The target was 6,7-dimethyl-8-ribityllumazine synthase from Alphaproteobacteria, and the binder was an antibody Fv.

Target sequence: MNKVLIVEATLHPDTADALSSAVRFVLEQNGIEYERVQVSGIFEIPAAVSIALDAFDYDGAIVVGSLIGQESITLNTIYQECARGVNDISIHFSLPIGFGIFMVENEAQALEQASAIGKQAATCCLELIKIKNLYQSFHNDSGSGYKN

Starting antibody, heavy and light variable domains: VH: EVQLQQSGPELVQPGASVKISCKTSGYDFDAYSIHWVKQSHGKSLEWIGGIHPDDDETSYKQSFKDKATLTVDKSSSTAYMELNSLTSEDSAVYYCATAGHIYWGQGTLVTVSA VL: DILLTQSPAILSVSPGERVSFSCRASQSIDTYLHWFQQRINGSPRLLIEYATTSLSGIPSRFSGSGSGTDFTLTINSVESEDIADYYCQQKKEDPRTFGSGTKLEIK

Modelled complex:
């Protein structure tokens, strides 16, 4: 049974709820168990994933959250460092991670996009899990028998 | 375009119940909470509660827990609020609003006869 | 419940004047304070979210400031279409609460 970690940034609660609902919908439709961890902002997300991985085994993770405000060097840097940190964890641990973090100017824009982004992040996570399982079946094959 | 269309005005007797509808369109209804707000004549706005369609989770202001019941019908993208045991103090305009209180219905006037 | 106190109850100004609306919370709500406009016979309209962020389509003459317990909505040059009631709302905690409102009038 696959189990997925959902890490949710909740600084904007109504948008966070919409993202979480979209993710959970996809996971439930696919019979996937999940656990939820909430953090305040997106900058905490890479650390929360890392901490959770030290404690428990997950087949994948999904990270969601919004960064709302006028585009600035500060907001772009926060977004970029979150994305880099999540990507570093995914590559280092070969962990499927669906990425549903985005920037918009206001909450109305965030809510317009939240459902689609959450569903896409969950779908991407499940696709990477399938890829990982496929290639792990090759590793688990003791087909070191004859050649030719 | 997001739209919330509420049911029409209600004139009811004390002690009766009324059920107000809020038909939504233009967004993914299942993904977002719907909130209800009361506005008595010439008074401020008062949050009644909210409901999330995906799991029917509700939250109410304490003073409305025994007064209002929030439900949704996902197949018609419609939210409902039922008010019971009406008194003249329940006479007001009632609004539905989306998550974030960004989009609002036009309001439903409820008048409880004196 | 978090009490929001708006002052003054009525603002009476001439077109082109700068006007400020005050909202004070009974406890810290960080930046979880939102401003609404309601014209006569209209539904509330969200203007400013999270204390300072304007929604799309809101005229640039509207701005919000503050954090913690003291918040301000400012119109830097009032126009006749701004005649309305203005409400603050907190979403830090349920039950979400609104202030009593400030009515803007044109002299």
């Amino acid at each position: 049974m696959n189990k997925v970690l959902i890490v949710e940034a909740t600084l904007h609660p109504d948008t966070a709820d919409a993202l979480s609902s979209a993710v959970r919908f996809v996971l439930e439709q696919n019979g996937i168990e999940y656990e939820r961890v909430q953090v305040s902002g997106i900058f905490e997300i890479p650390a929360a994933v890392s901490i959770a991985l030290d404690a428990f085994d997950y087949d994948g993770a999904i990270v969601v959250g919004s960064l709302i405000g006028q585009e600035s060097i500060t907001l772009n840097t926060i977004y970029q460092e979150c994305a880099r940190g999540v990507n570093d964890i995914s590559i280092h641990f070969s962990l499927p991670i669906g990425f549903g973090i985005f920037m918009v100017e206001n909450e109305a824009q965030a809510l317009e996009q939240a459902s689609a982004i959450g569903k896409q992040a969950a779908t991407c996570c499940l696709e990477l899990i399938k890829i990982k399982n496929l290639y792990q079946s090759f590793h688990n094959d003791s087909g070191s028998g004859y050649k030719n | 375009e997001v739209q919330l269309q509420q049911s029409g005005p209600e004139l009811v007797q004390p002690g009766a119940s009324v059920k107000i509808s809020c038909k939504t369109s233009g967004y993914d209804f299942d993904a977002y909470s719907i909130h209800w707000v009361k506005q008595s004549h010439g008074k401020s706005l008062e949050w009644i509660g909210g409901i999330h369609p995906d799991d029917d989770e509700t939250s109410y202001k304490q003073s409305f827990k025994d007064k209002a019941t929030l439900t949704v019908d996902k197949s018609s993208s419609t939210a409902y609020m039922e008010l019971n045991s009406l008194t003249s103090e329940d006479s007001a305009v009632y609004y539905c609003a989306t998550a974030g209180h960004i989009y609002w219905g036009q309001g439903t006037l409820v008048t409880v006869s004196a | 419940d978090i009490l929001l106190t708006q002052s003054p109850a009525i603002l009476s100004v001439s077109p082109g004047e700068r006007v400020s609306f005050s909202c004070r919370a009974s406890q810290s709500i960080d930046t979880y304070l939102h401003w609404f406009q309601q014209r006569i016979n209209g539904s509330p309209r969200l203007l400013i979210e999270y204390a300072t962020t304007s929604l799309s389509g809101i005229p640039s003459r509207f701005s919000g400031s503050g954090s913690g317990t003291d918040f301000t909505l400012t119109i830097n040059s009032v126009e006749s279409e701004d005649i309305a009631d203005y409400y603050c709302q907190q979403k830090k905690e349920d039950p979400r609460t609104f202030g009593s409102g400030t009515k803007l009038e044109i002299k």

Every structure and every binding effect described here was computed, and none was measured. H: and L: mark the antibody's heavy and light chains, numbered sequentially along each; a residue with no prefix belongs to the target.

The first mutant, made on the starting antibody as the template, was H:D55E, and it was about as good a predicted binder as its parent. H:D55 sat in CDR-H2 with no steady target contact. The longer E55 reached helical R24, packing on it and forming a salt bridge, though it also came near E28, which carries the same charge. Meanwhile H:D54 lost its own salt bridge with R24, and H:D28 no longer packed on S115. Probably one acid had simply taken over from another at R24. The template stayed as it was.

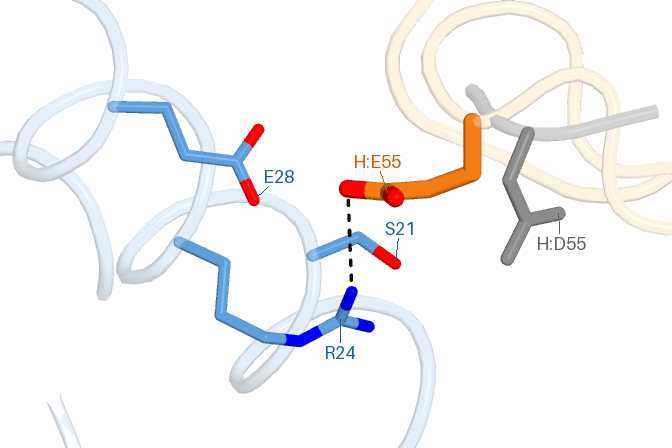
Close-up of H:D55E, with the old side chain in gray, the new one in orange and target residues S21, R24 and E28 in blue. The close-ups each come from a single predicted structure, whose polar contacts are dashed; a bond that most other predictions lack is treated as absent in the text.

Next came H:A31Y, in CDR-H1, which was a far better predicted binder than the template. The small A31 had made only marginal contact with A18, S21 and S115. Y31 packed on S21, A22, F25, S115 and K119, all on helical parts of the target. The likely reason is size: a large aromatic side chain could cover a surface that alanine was too short to reach. This mutant became the new template.

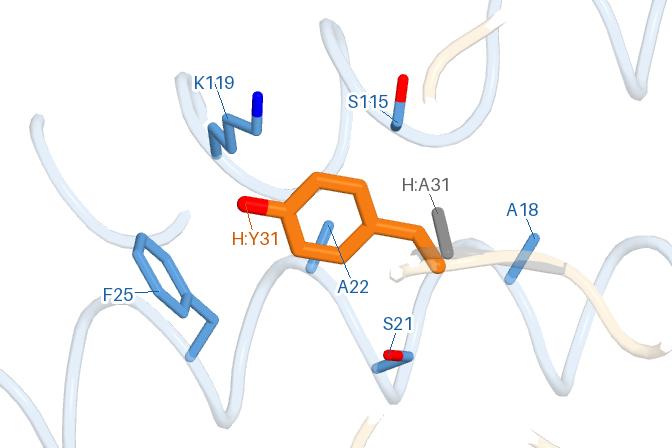
Close-up of H:A31Y with target residues A18, S21, A22, F25, S115 and K119.

Also in CDR-H1, H:D28F was made on that template, and it was a far poorer predicted binder. D28 had been hydrogen-bonded to S115, packed on it, and paired with K119 in a salt bridge. F28 kept only a slight touch on S115. H:H52 picked up a hydrogen bond to S21, which evidently did not make up the difference. Phenylalanine has no charge to offer a lysine, and that probably explains much of the loss. H:D28 was kept.

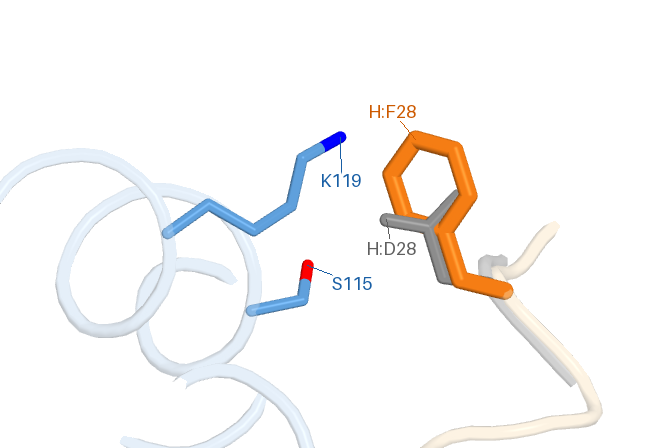
Close-up of H:D28F with target residues S115 and K119.

The mutation H:H52F, in CDR-H2, gave a poorer predicted binder. H52 had made little contact with D17 and S21, whereas F52 packed on both. More contact did not mean better predicted binding here, perhaps because a nonpolar ring is a poor partner for a charged aspartate and a polar serine. The template was again unchanged.

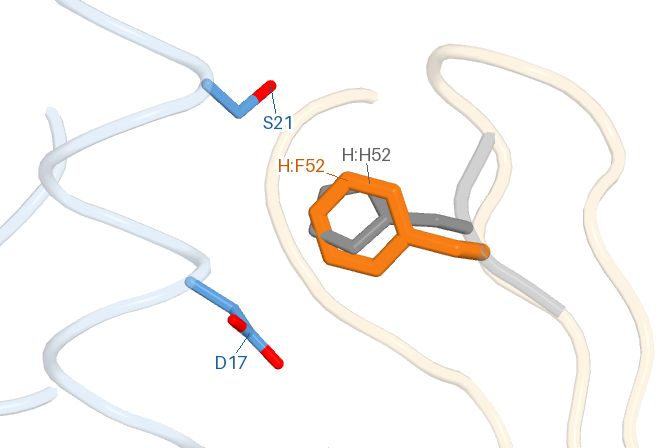
Close-up of H:H52F with target residues D17 and S21.

The following mutant carried four mutations, H:Y31N/L:Y32F/L:Y50N/L:T53F, and was a far poorer predicted binder. N31 lost the broad packing of Y31 and made hydrogen bonds to S21 and the backbone of A18 instead. In CDR-L1, F32 lost the hydrogen bond that L:Y32 had made to the backbone of L11, though it still packed on L11 and now on H12. In CDR-L2, N50 gave up the contacts of L:Y50 with H12 and E107, while F53 packed on N106 just as T53 had. Smaller or less polar side chains had replaced three tyrosines, which may be why it fell, but the shares can't be separated. The template held.

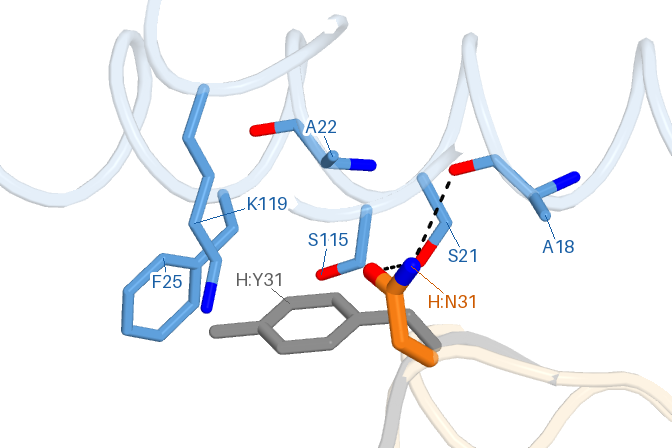
Close-up of H:Y31N with target residues A18, S21, A22, F25, S115 and K119.

Then four heavy-chain mutations were combined, H:D28T/H:Y31A/H:Y32E/H:H52K, and the result was a far poorer predicted binder. The model could not place this mutant reliably on the target, so there are no new contacts to read. What was at stake is clearer: D28 had its salt bridge with K119, Y31 its broad packing, and Y32 packed on A18, L111, A114 and S115 with hydrogen bonds nearby. Removing the charge at 28 and the ring at 31 together probably hurt, but nothing here isolates either. The template remained.

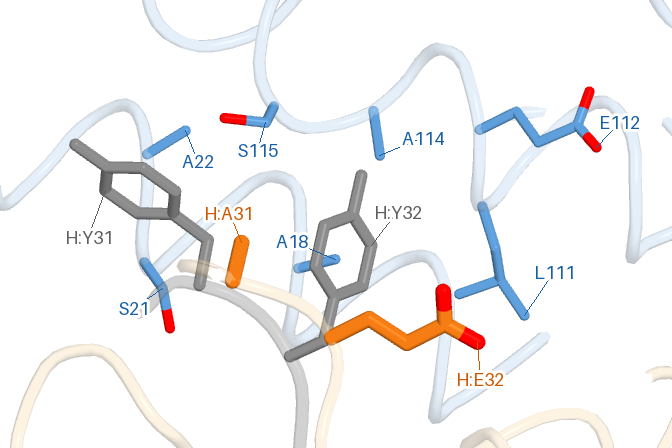
Close-up of H:Y31A and H:Y32E with target residues A18, S21, A22, L111, E112, A114 and S115.

Another combination, H:D28T/H:Y31D/H:G100A/L:S56E, was likewise a far poorer predicted binder. It too lacked a dependable modelled pose. Before the change, H:G100 in CDR-H3 had made a hydrogen bond to D14 through its own backbone, and L:S56 in CDR-L2 had hydrogen-bonded to N106. As in the previous mutant, the acid at 28 and the tyrosine at 31 were both gone, a plausible but unproven cause. The template was carried on unaltered.

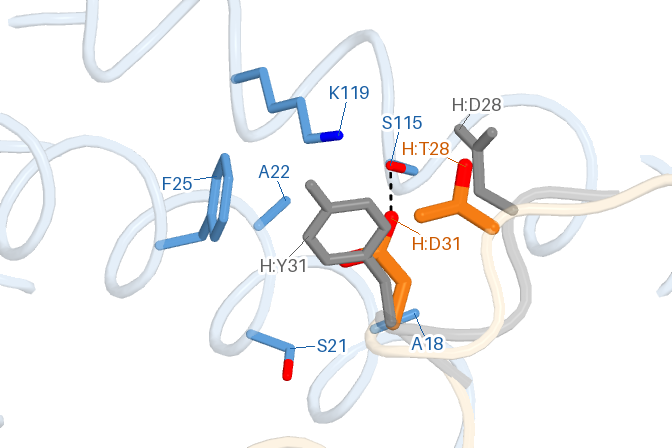
Close-up of H:Y31D and H:D28T with target residues A18, S21, A22, F25, S115 and K119.

With H:D56G, in CDR-H2, the mutant was about as good a predicted binder as the template. Neither D56 nor G56 had a steady contact with the target, so a small effect is what one would expect. The mutation was not carried forward.

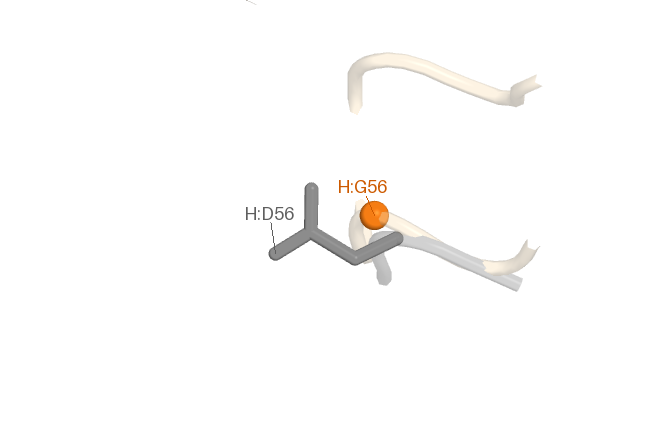
Close-up of H:D56G, where no target residue is close enough to be drawn.

The mutant H:D28H/H:H35Y/H:A99R/L:Y50R was a far poorer predicted binder. Once more there was no pose worth trusting, so the contacts can't explain the result. In the template, H:H35 and H:A99 had only brushed the target, near D14 and L111, while H:D28 and L:Y50 had made real contacts, the latter packing on H12 and E107 with a hydrogen bond to E107. Losing the acid that faced K119 may have contributed. The template did not change.

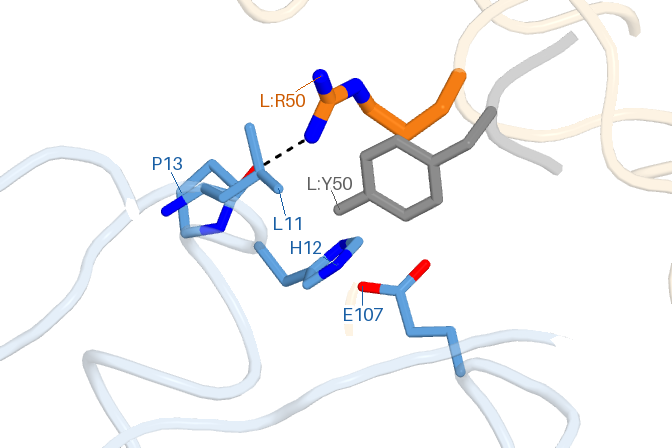
Close-up of L:Y50R with target residues L11, H12, P13 and E107.

On the light chain, L:R96Y in CDR-L3 was a poorer predicted binder. R96 had formed a salt bridge with D14, and Y96 only grazed that residue. The neighbouring L:K91 also lost its salt bridge with E107. The simplest reading is that an acidic spot on the target lost a positive partner. R96 was retained.

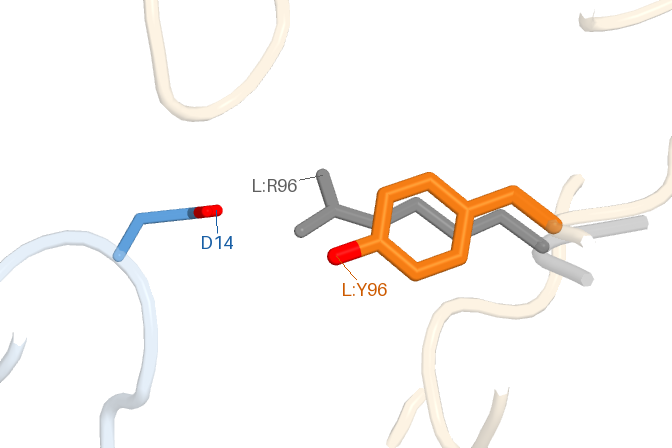
Close-up of L:R96Y with target residue D14.

A further set of four, H:D30N/H:Y31R/L:E49L/L:S54H, gave a far poorer predicted binder. The modelled placement was again too uncertain to interpret. H:D30 and L:S54 had been minor contacts, near S21 and N106. L:E49, a framework residue, had packed on N106 and E107 and hydrogen-bonded to the backbone of E107, despite the like charge there. H:Y31 had the most packing to lose, which may matter, but the four mutations were never separated. The template stood.

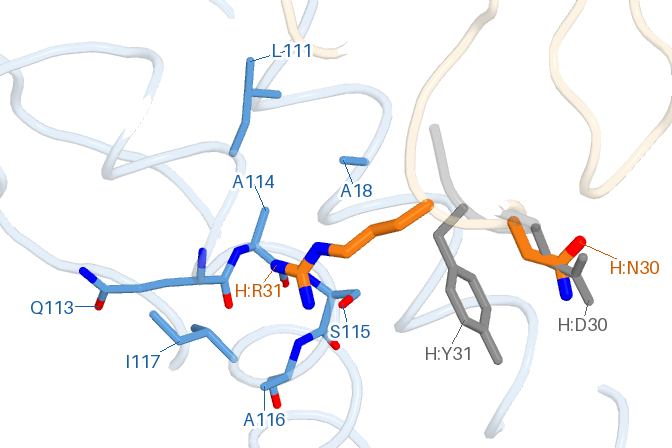
Close-up of H:Y31R and H:D30N, the variant laid onto the earlier design's pose, with target residues A18, L111, Q113, A114, S115, A116 and I117.

Back in CDR-H2, H:D54Y was a better predicted binder than the template. D54 had hydrogen-bonded to S21 and formed a salt bridge with R24. Y54 gave those up, packed on S21, R24, F25 and E28, and hydrogen-bonded to E28. H:D55 now formed the salt bridge with R24, so that arginine still had an acidic partner, and H:Y31 and H:H52 each gained a hydrogen bond to S21. A larger, aromatic side chain beside F25 probably helped. H:D54Y went into the new template.

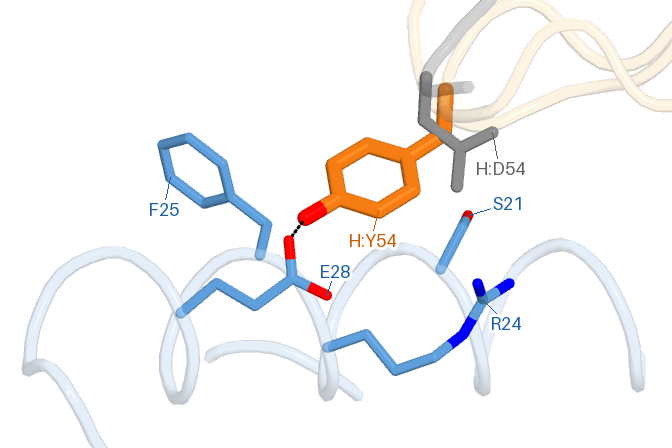
Close-up of H:D54Y with target residues S21, R24, F25 and E28.

On this template, H:Y31I/H:S33L/H:H52Y/L:K91T was a far poorer predicted binder. Surprisingly, I31 kept all of Y31's packing and added A18. L33 made no more than slight contact, near D17, and Y52 exchanged a hydrogen bond to S21 for one to D17, along with packing. T91 had no steady contact where K91 had formed a salt bridge with E107, and H:Y54 no longer packed on S21. The lost charge pair may be part of the story, but the contacts don't fully account for so large a drop. The template was kept.

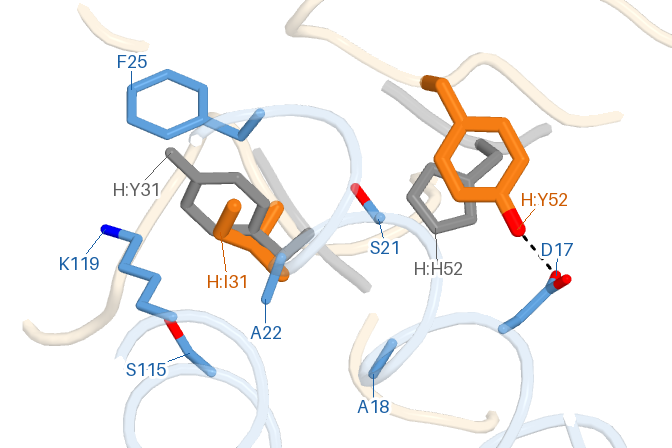
Close-up of H:Y31I and H:H52Y with target residues D17, A18, S21, A22, F25, S115 and K119.

Tested by itself this time, H:G100A was about as good a predicted binder as the template. A100 kept the backbone hydrogen bond to D14 and also packed on E107. Since that bond doesn't depend on the side chain, a small addition there was probably easy to tolerate. G100 nevertheless stayed in the template.

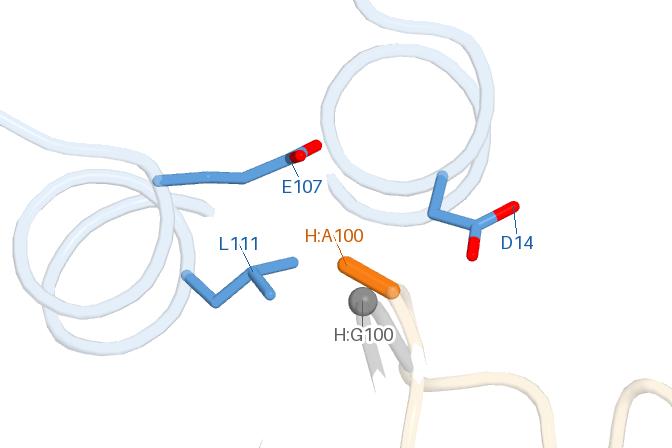
Close-up of H:G100A with target residues D14, E107 and L111.

The mutant H:Y31H/H:Y32Q/H:H52K/H:D55E was a better predicted binder than the template. H31 packed on S21, A22 and F25 and hydrogen-bonded to S21, but no longer reached S115 or K119. Q32 made fewer contacts than Y32 had, keeping L111 and a hydrogen bond to its backbone. K52 formed a salt bridge with D17, and E55 kept the one with R24 while adding a hydrogen bond to S21. Contacts were both lost and gained, and the new charge pair at D17 is a reasonable candidate for the benefit, though the four mutations were not tested apart. All four were carried forward.

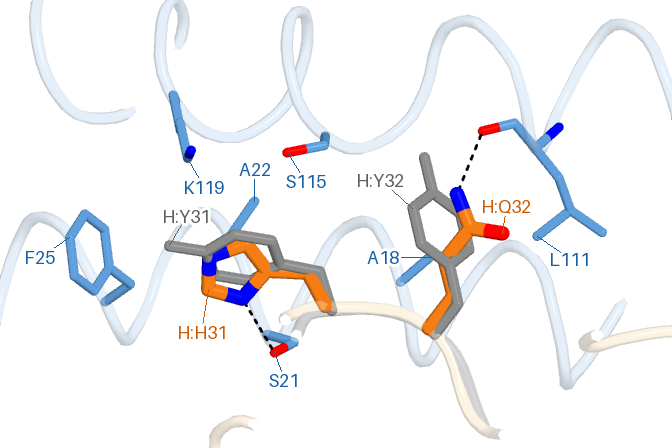
Close-up of H:Y31H and H:Y32Q with target residues A18, S21, A22, F25, L111, S115 and K119.

That mutant was the best design overall, and a far better predicted binder than the starting antibody. It differed from the start by H:A31H, H:Y32Q, H:H52K, H:D54Y and H:D55E, with the light chain untouched.

Final antibody, heavy and light variable domains: VH: EVQLQQSGPELVQPGASVKISCKTSGYDFDHQSIHWVKQSHGKSLEWIGGIKPYEDETSYKQSFKDKATLTVDKSSSTAYMELNSLTSEDSAVYYCATAGHIYWGQGTLVTVSA VL: DILLTQSPAILSVSPGERVSFSCRASQSIDTYLHWFQQRINGSPRLLIEYATTSLSGIPSRFSGSGSGTDFTLTINSVESEDIADYYCQQKKEDPRTFGSGTKLEIK

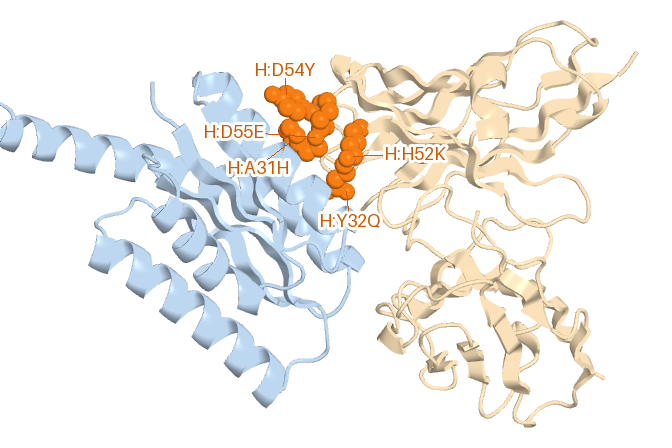
The whole final complex, with the target in pale blue, the binder in pale orange and the side chains that differ from the start as orange spheres.

So what does this target want from a binder? The predictions favor matching charges around its helical surface. An acid at H:28 suits K119 and S115: phenylalanine alone was much poorer there, and threonine and histidine appeared only in mutants that fell. R24 wants an acid too, which H:55 can supply as aspartate or glutamate once H:54 is a tyrosine.

Around S21, A22 and F25, the predictions favor large aromatic side chains. Tyrosine at H:31 and at H:54 each helped when tested alone. Histidine at H:31 also did well, but only in company, while asparagine, alanine, aspartate, arginine and isoleucine there all came in groups that fell.

The acidic residues D14, D17 and E107 favor positive partners. L:R96 is worth keeping for D14, and L:K91 probably is for E107. At H:52, opposite D17, lysine is promising but unproven, since it appeared in one group that fell and one that rose; phenylalanine alone was poorer.

Other positions are less settled. L:Y32, L:Y50, L:E49 and L:S56 all make contacts worth preserving, though they were changed only in groups. Glutamine at H:32 was likewise never tested alone. H:56 and H:100 tolerated small changes.

What the predictions advise against is putting an uncharged ring where a charge pair sits, removing the positive charge near D14, and judging a mutation by how much it touches: H:H52F gained contact and was still a poorer predicted binder.